Scientist: A phenylalanine sits on one of the strands that form this site, next to a methionine of our nanobody. The target is a prophage protein from Enterobacterales.

Its sequence is: MTSVLNIDEQLSNVQAVMTALRAMNATVHSVMLKGSQPVIRIARNGHCAKLIENGVARYVLNGVNNNGRFRQGEFEQHGCRIIWSESLH

The nanobody starts as: EVQLVESGGGLVQPGRSLTLSCAASGFTVRINDMGWYRQAPGKQRELVAAIGSDSLMWADSVKGRFTISRDNAKNSIYLQMNSLRPEDTALYYCARLDWDDGYVIYKYWGQGTQVTVSS

A model of the two together, with the target as the first chain:
Amino acid sequence: MTSVLNIDEQLSNVQAVMTALRAMNATVHSVMLKGSQPVIRIARNGHCAKLIENGVARYVLNGVNNNGRFRQGEFEQHGCRIIWSESLH
Amino acid sequence: EVQLVESGGGLVQPGRSLTLSCAASGFTVRINDMGWYRQAPGKQRELVAAIGSDSLMWADSVKGRFTISRDNAKNSIYLQMNSLRPEDTALYYCARLDWDDGYVIYKYWGQGTQVTVSS
Repeated sequence: MTSVLNIDEQLSNVQAVMTALRAMNATVHSVMLKGSQPVIRIARNGHCAKLIENGVARYVLNGVNNNGRFRQGEFEQHGCRIIWSESLH
Repeated sequence: EVQLVESGGGLVQPGRSLTLSCAASGFTVRINDMGWYRQAPGKQRELVAAIGSDSLMWADSVKGRFTISRDNAKNSIYLQMNSLRPEDTALYYCARLDWDDGYVIYKYWGQGTQVTVSS
């Protein structure tokens, strides 16, 4: 995604993706509108694994903090970037 | 005025190493989240590595090969790039990141330094 959406378009996209996230029973932790597209953080659930298997989502970031190693998965839908973090214990 | 100046790019053969430097002014690197991004022609800019107060992040594509570090005395950050591959060819940007609940958001960046890996 290389285009920058205005705030009204971003809000419309968030509304559309929330319907999809609700349908997959995703728990939304935050919605951030600071960047060029909305970023929505969700809790990891079983649908995340299916999205990885289907090639819709991918793990793009790795990290380490005081709680140990983690990775971040992401996918795009309705002009929004959806991300989740999971522990690598 | 906030400034970020990248240096250390160049043309190198596959398998070689480079160290990128980023000198910051107008703010203190020690207390800010910092990172390296890169952009290859025709591709979107991607996070390569980031360093925070108690955390590190890196892209899966550079795992085990690139290391970000910080030198508070020189108010600088570095990217040590080992085992370089042609796909690492890109314009590399230093960035000051905005705090946001463990997510990395691009705030300020410099003009970039070109890294070209080819045989």

How do the two meet?

Colleague: The structures and binding outcomes here all come from computation, and none from measurement. Numbering runs sequentially along each chain, with no antibody scheme. Binder L56 and W58 in CDR2, with framework D60, form backbone hydrogen bonds to target V64, N62 and V60, respectively. Binder M57 rests against that phenylalanine, target F70, while CDR3 reaches target M32, K34 and R41. Each candidate mutates the parent sequence, meaning the best binder so far.

Scientist: How does the D101→E candidate bind compared with the parent sequence?

Colleague: It is predicted to bind about as well, so the parent stays. In CDR3, D101 forms a salt bridge with target R41. The longer glutamate keeps the charge but only grazes R41 and M32, and binder Y103 and I105 lose their contacts with target M32 and K34. The contacts don't explain why this costs so little.

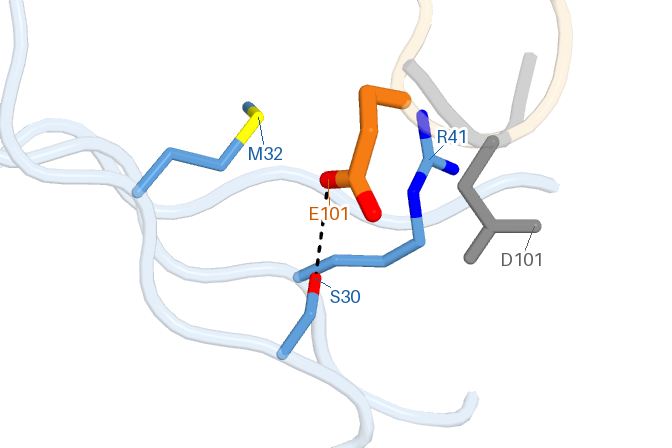
D101→E beside target S30, M32 and R41, with the old side chain gray, the new one orange and the target's residues blue. These views use one predicted model apiece and draw its polar contacts as dashes; the discussion ignores those that don't recur across predictions.

Scientist: Would S55→Y, in CDR2, lose grip on the target?

Colleague: No, its predicted grip stays about the same, and serine is kept. Tyrosine lies against target N65 as serine does, so the ring seems to find no new partner. Neighboring binder D54 loses its contact and hydrogen bond with target N66 at no evident net cost.

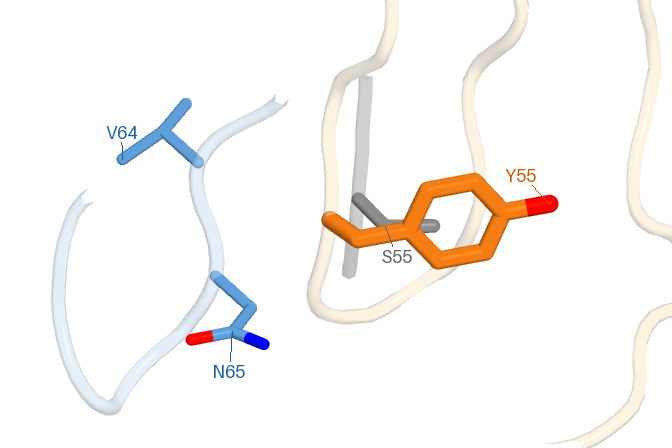
S55→Y beside target V64 and N65.

Scientist: What is the net effect of L56→D?

Colleague: A net loss in predicted binding. Leucine pairs its backbone with target V64 and also nestles against it, whereas the aspartate candidate has no reliable placement on the target. A carboxylate probably makes a poor neighbor for valine, which offers nothing to replace the water around the charge.

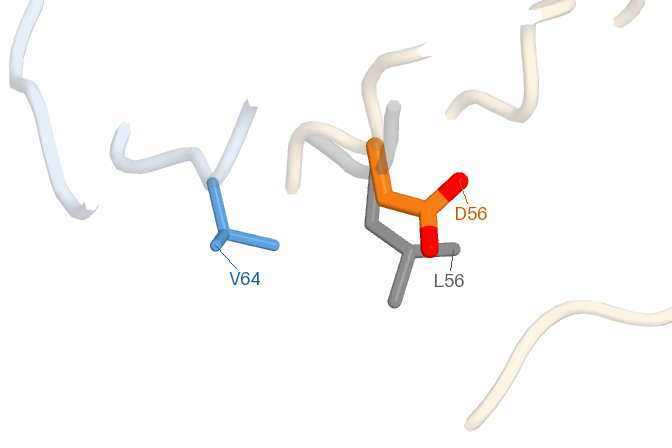
L56→D beside target V64.

Scientist: Does M57→Q leave affinity intact?

Colleague: No, predicted affinity drops. Methionine lies against target F70, and with glutamine the complex becomes uncertain. The side chains are similar in length, so the likely problem is a polar amide where the ring prefers sulfur and hydrocarbon.

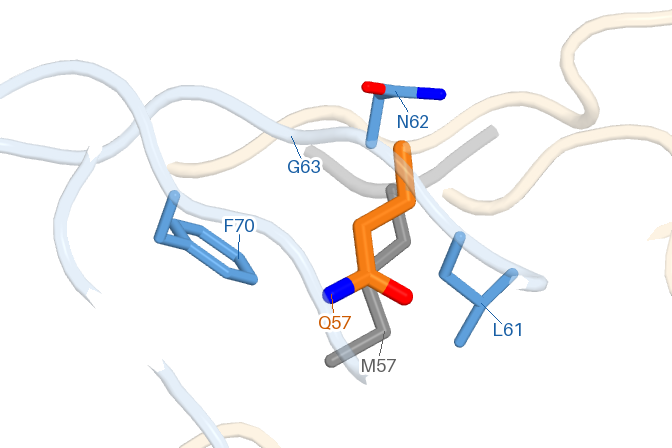
M57→Q among target L61, N62, G63 and F70.

Scientist: How does D98→G + I105→E, both in CDR3, compare with the parent sequence?

Colleague: It is predicted to bind more tightly and becomes the parent sequence. D98 only brushes target K34, and glycine has no lasting contact. I105 leans on K34, while glutamate just skims target G35. Those contacts don't explain the gain. Glycine may let the loop rearrange, or glutamate may suit the nearby lysine, but neither mutation is tested alone.

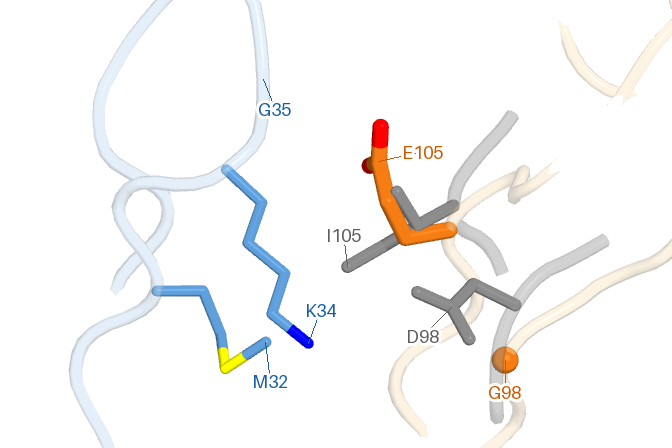
D98→G + I105→E near target M32, K34 and G35.

Scientist: Would D54→F + D101→S lose grip?

Colleague: Yes, its grip is expected to loosen. Phenylalanine still touches target N66 but gives up aspartate's hydrogen bond. In this parent, binder D101 lies against target R41 with a salt bridge and a backbone hydrogen bond, and serine keeps none of that. Either mutation could be responsible.

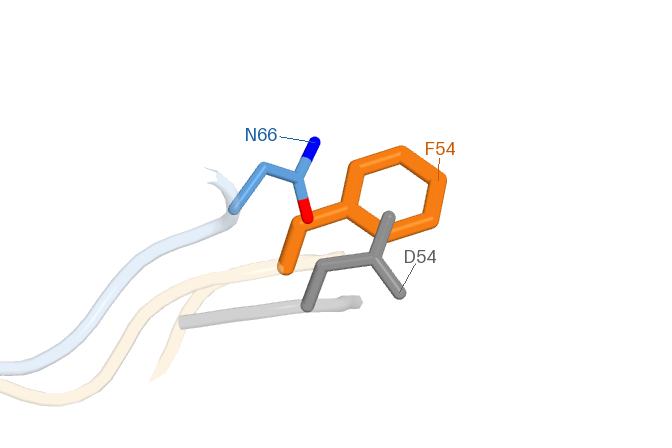
The D54→F mutation beside target N66.

Scientist: What is the net effect of D54→L alone?

Colleague: A large net loss in computed binding. Leucine touches target N66 without hydrogen bonding, and binder D101 stops resting against target R41. The S55→Y candidate loses the same hydrogen bond harmlessly, so that bond is an incomplete explanation. A hydrophobic side chain may simply be ill suited beside this polar target loop.

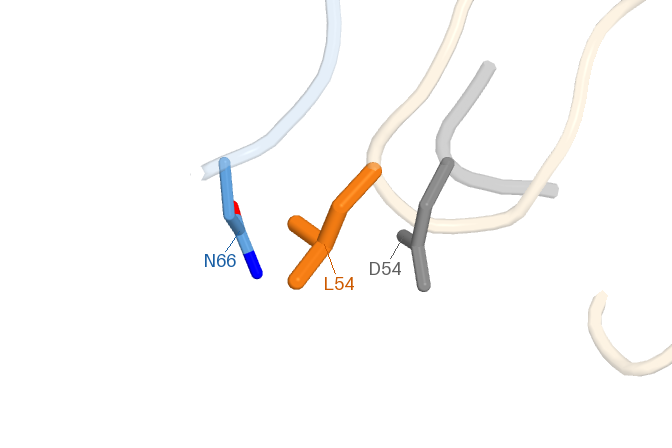
D54→L beside target N66.

Scientist: Does D54→L + W58→L leave affinity intact?

Colleague: No, predicted affinity drops sharply. In the parent, D54 bonds to target N66 and W58 spreads over target N62, G63 and V64. The candidate has no dependable bound arrangement. Leucine probably cannot cover what tryptophan does, but D54→L is already very damaging alone, so the share due to W58→L is unclear.

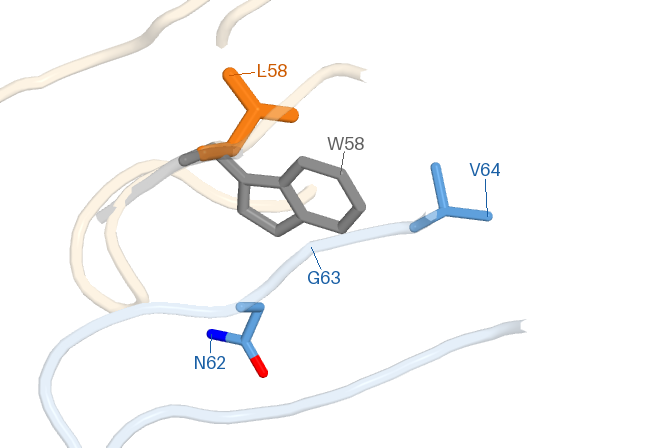
W58→L beside target N62, G63 and V64, with the candidate laid onto the earlier design's pose.

Scientist: Describe how Y103→R binds relative to the parent sequence.

Colleague: It is predicted to bind more weakly. This CDR3 tyrosine sits on a hydrophobic patch of target M32, V39 and I83. Arginine finds no stable partner, and binder D101 loses its backbone hydrogen bond and close fit with target R41. A positive charge plausibly suits neither the patch nor the arginine beside it.

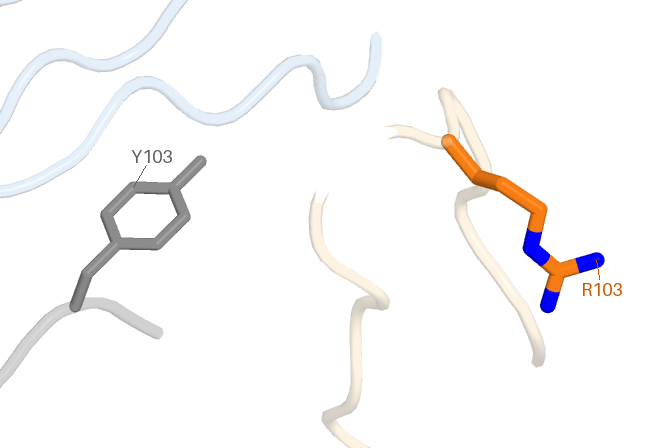
Y103→R, with the old binder laid onto the new pose.

Scientist: Would S55→L + E105→L loosen the hold?

Colleague: No, the modelled hold is about the same, and neither mutation is kept. Position 55 goes from skimming target V64 and N65 to resting on F70, while 105 trades a faint touch of target G35 for one of M32. Binder D100 gains a salt bridge to target R41 and binder Y103 settles against it, but D101 loses its packing there, as W58 does at target V64. The gains and losses may cancel.

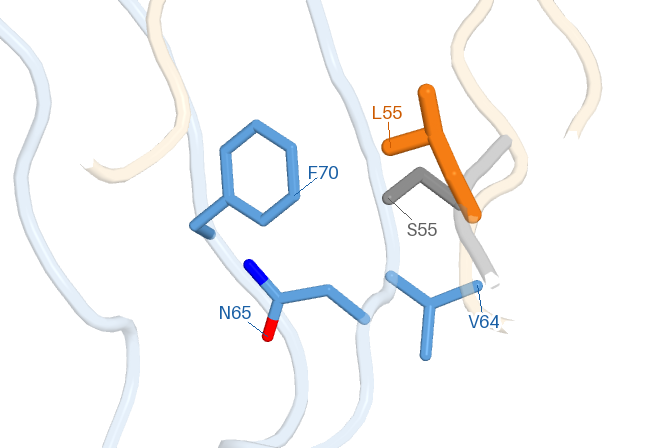
The S55→L mutation near target V64, N65 and F70.

Scientist: What is the net effect of Y103→F?

Colleague: A net gain in predicted binding, so it joins the parent sequence. Without its hydroxyl, the ring keeps target I83 and exchanges M32 and V39 for R41. Framework Q44 of the binder also gains a hydrogen bond to target S36. An aromatic ring can lie favorably along arginine, and the less polar one may fit better here.

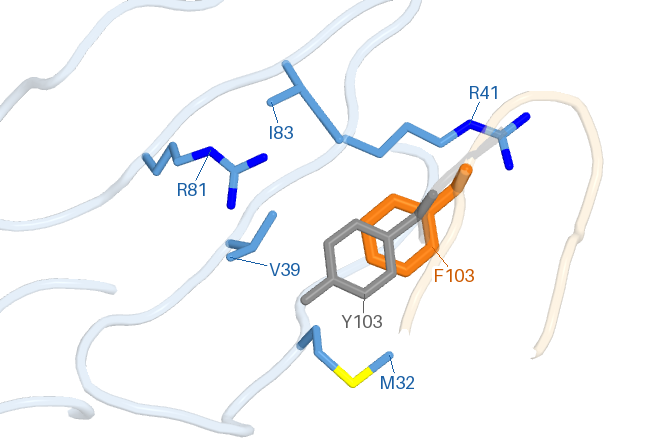
Y103→F among target M32, V39, R41, R81 and I83.

Scientist: Is affinity intact after Y106→K?

Colleague: No, computed affinity falls steeply. In CDR3, Y106 lies along target K34 and makes a backbone hydrogen bond to it. Lysine holds no contact, and binder F103 comes away from target I83. Swapping a ring for a like charge near K34 probably displaces the loop.

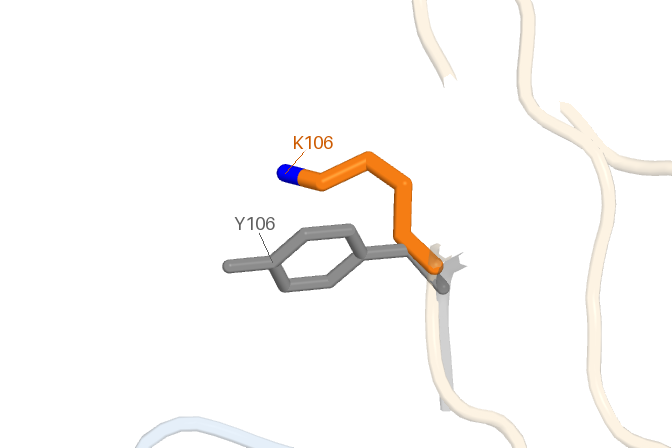
Y106→K, with the old binder laid onto the new pose.

Scientist: How does A59→G bind compared with the parent sequence?

Colleague: Far more weakly, by prediction. This CDR2 alanine only grazes target V60, L61 and N62. Glycine grazes just V60, and binder Q44 loses its bond to target S36. Such small changes hardly explain the size of the loss. Glycine's flexibility may unsettle the backbone pairing made by binder W58 and D60 on either side.

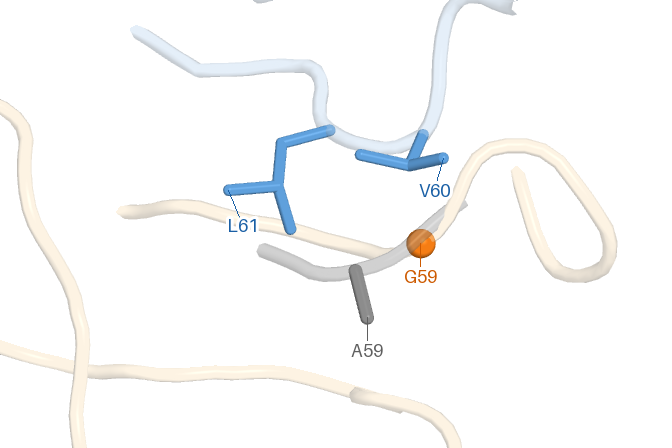
A59→G beside target V60 and L61.

Scientist: Would G102→T lose grip on the target?

Colleague: No, its predicted grip tightens, and it is carried forward. Glycine in this CDR3 position makes a backbone hydrogen bond to target Q72. Threonine instead touches target F70 and hydrogen bonds to S85, which plausibly suits a side chain with both a methyl and a hydroxyl. Binder Q44 gains a bond to target Q37, while binder D54 loses its bond to N66.

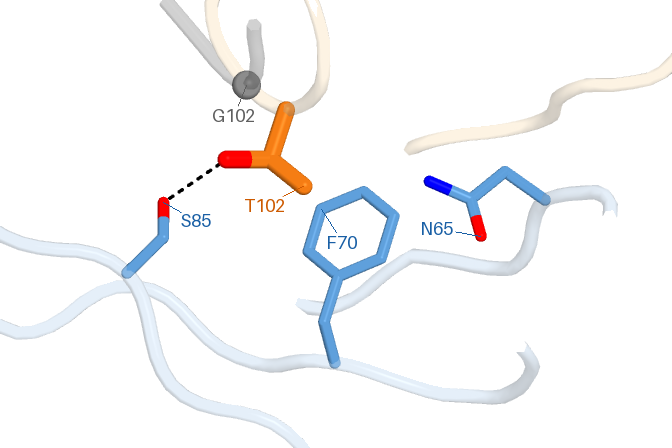
G102→T near target N65, F70 and S85.

Scientist: What is the net effect of W58→Y + E105→I?

Colleague: A large net loss in modelled binding. In the parent, W58 covers target N62 through V64 and E105 now rests against target K34. The candidate cannot be placed with confidence, so there are no new contacts to read, and this pair alone cannot tell us which mutation matters.

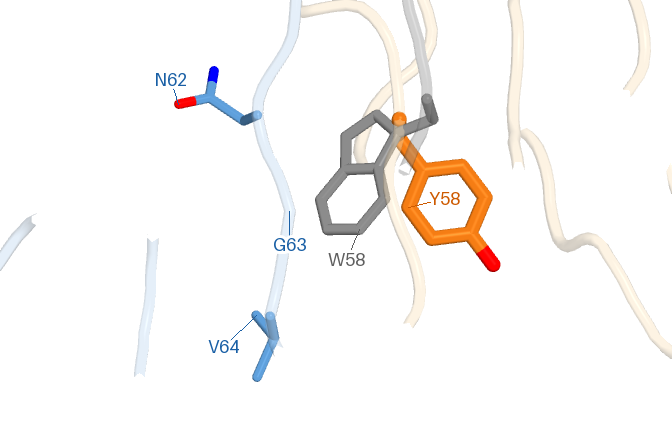
The W58→Y mutation beside target N62, G63 and V64.

Scientist: Does A59→I leave affinity intact?

Colleague: No, expected affinity drops greatly. Alanine's light touch on target V60, L61 and N62 gives way to an uncertain complex. A bulky, branched side chain may crowd the paired strands or the binder's own fold. Since glycine also fares badly, the position seems to need something small that still restrains the backbone.

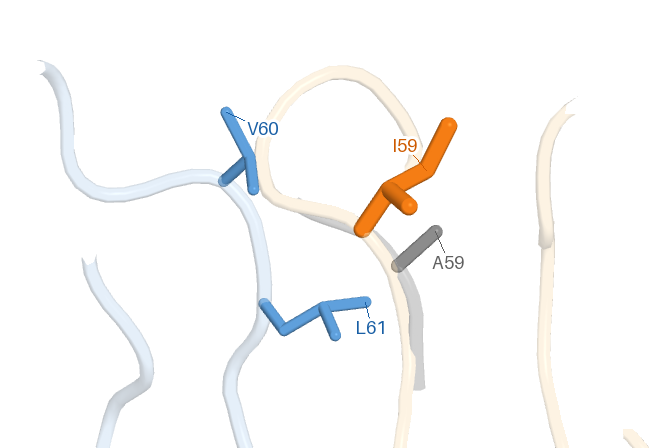
A59→I beside target V60 and L61.

Scientist: How does V104→E compare with the parent sequence?

Colleague: It is predicted to bind much more weakly. Valine only brushes target R41, and glutamate has no persistent partner despite the opposite charge. Binder T102 leaves target F70 and S85 for I83, binder D100 meets target M32, and binder Q44 loses its bond to Q37. That reshuffling suggests valine helps shape CDR3 for its neighbors.

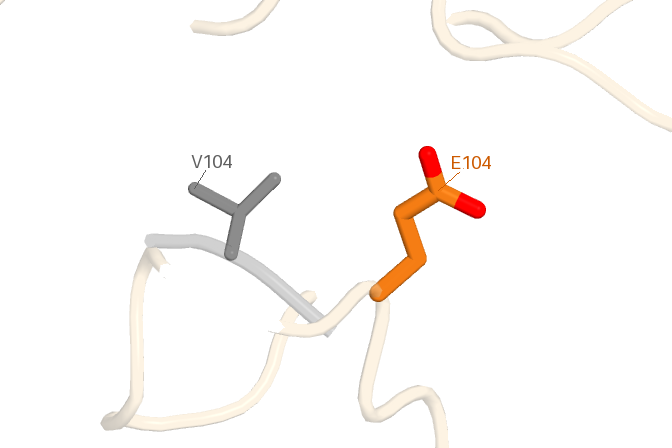
V104→E, with the old binder laid onto the new pose.

Scientist: Would W58→Y on its own lose grip?

Colleague: Yes, its predicted grip loosens severely. Tryptophan pairs its backbone with target N62 and covers N62, G63 and V64, while tyrosine yields no trustworthy complex. Target G63 has no side chain, so it probably leaves a flat space that the broad indole fills better. This mutation is enough to account for the loss with W58→Y + E105→I.

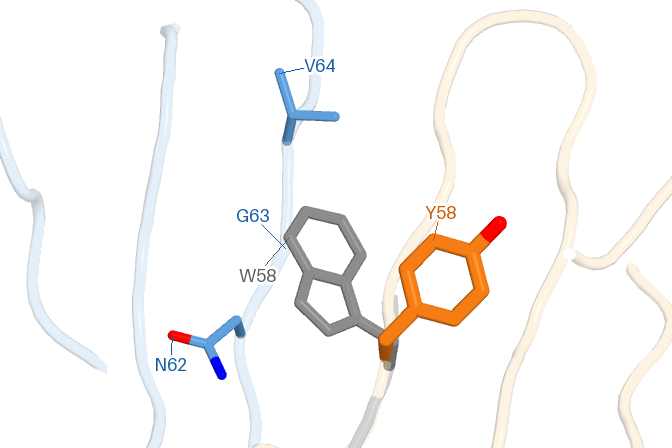
W58→Y beside target N62, G63 and V64, with the candidate laid onto the earlier design's pose.

Scientist: Which design ranks highest overall?

Colleague: The one carrying D98→G + G102→T + Y103→F + I105→E, all in CDR3. Its predicted binding is far better than the start's, though its modelled interface is only moderately confident.

Its sequence is: EVQLVESGGGLVQPGRSLTLSCAASGFTVRINDMGWYRQAPGKQRELVAAIGSDSLMWADSVKGRFTISRDNAKNSIYLQMNSLRPEDTALYYCARLGWDDTFVEYKYWGQGTQVTVSS

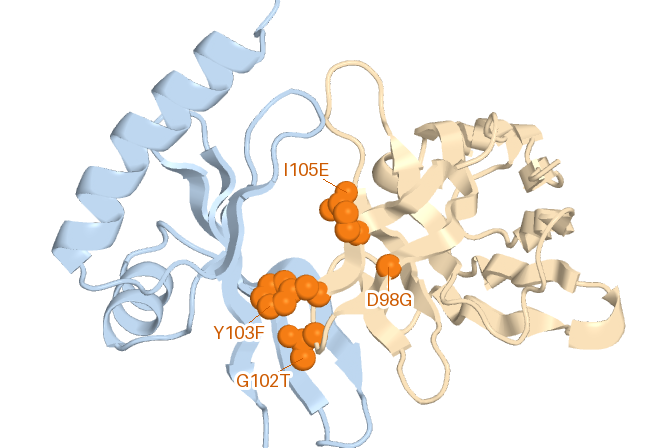
The whole final complex, with the target pale blue, the binder pale orange and side chains that differ from the start as orange spheres.

Scientist: So what does this target want from a binder?

Colleague: The predictions favor backbone pairing along target V60 to V64 through binder positions 56, 58 and 60. That stretch does best with hydrophobic leucine at 56, methionine at 57 against target L61 and F70, tryptophan at 58 and a small alanine at 59. Aspartate is preferred at 54, while 55 appears to tolerate larger side chains.

In CDR3, they favor threonine at 102 between target F70 and S85, phenylalanine at 103 against target R41 and I83, valine at 104, and tyrosine at 106 along target K34. Glycine at 98 and glutamate at 105 are supported only as a pair.

They disfavor the charged replacements tried at 56, 103, 104 and 106, a polar amide at 57, hydrophobic side chains at 54 and smaller ones at 58. They also counsel care at 59 and 104, where residues that scarcely meet the target are very costly to replace.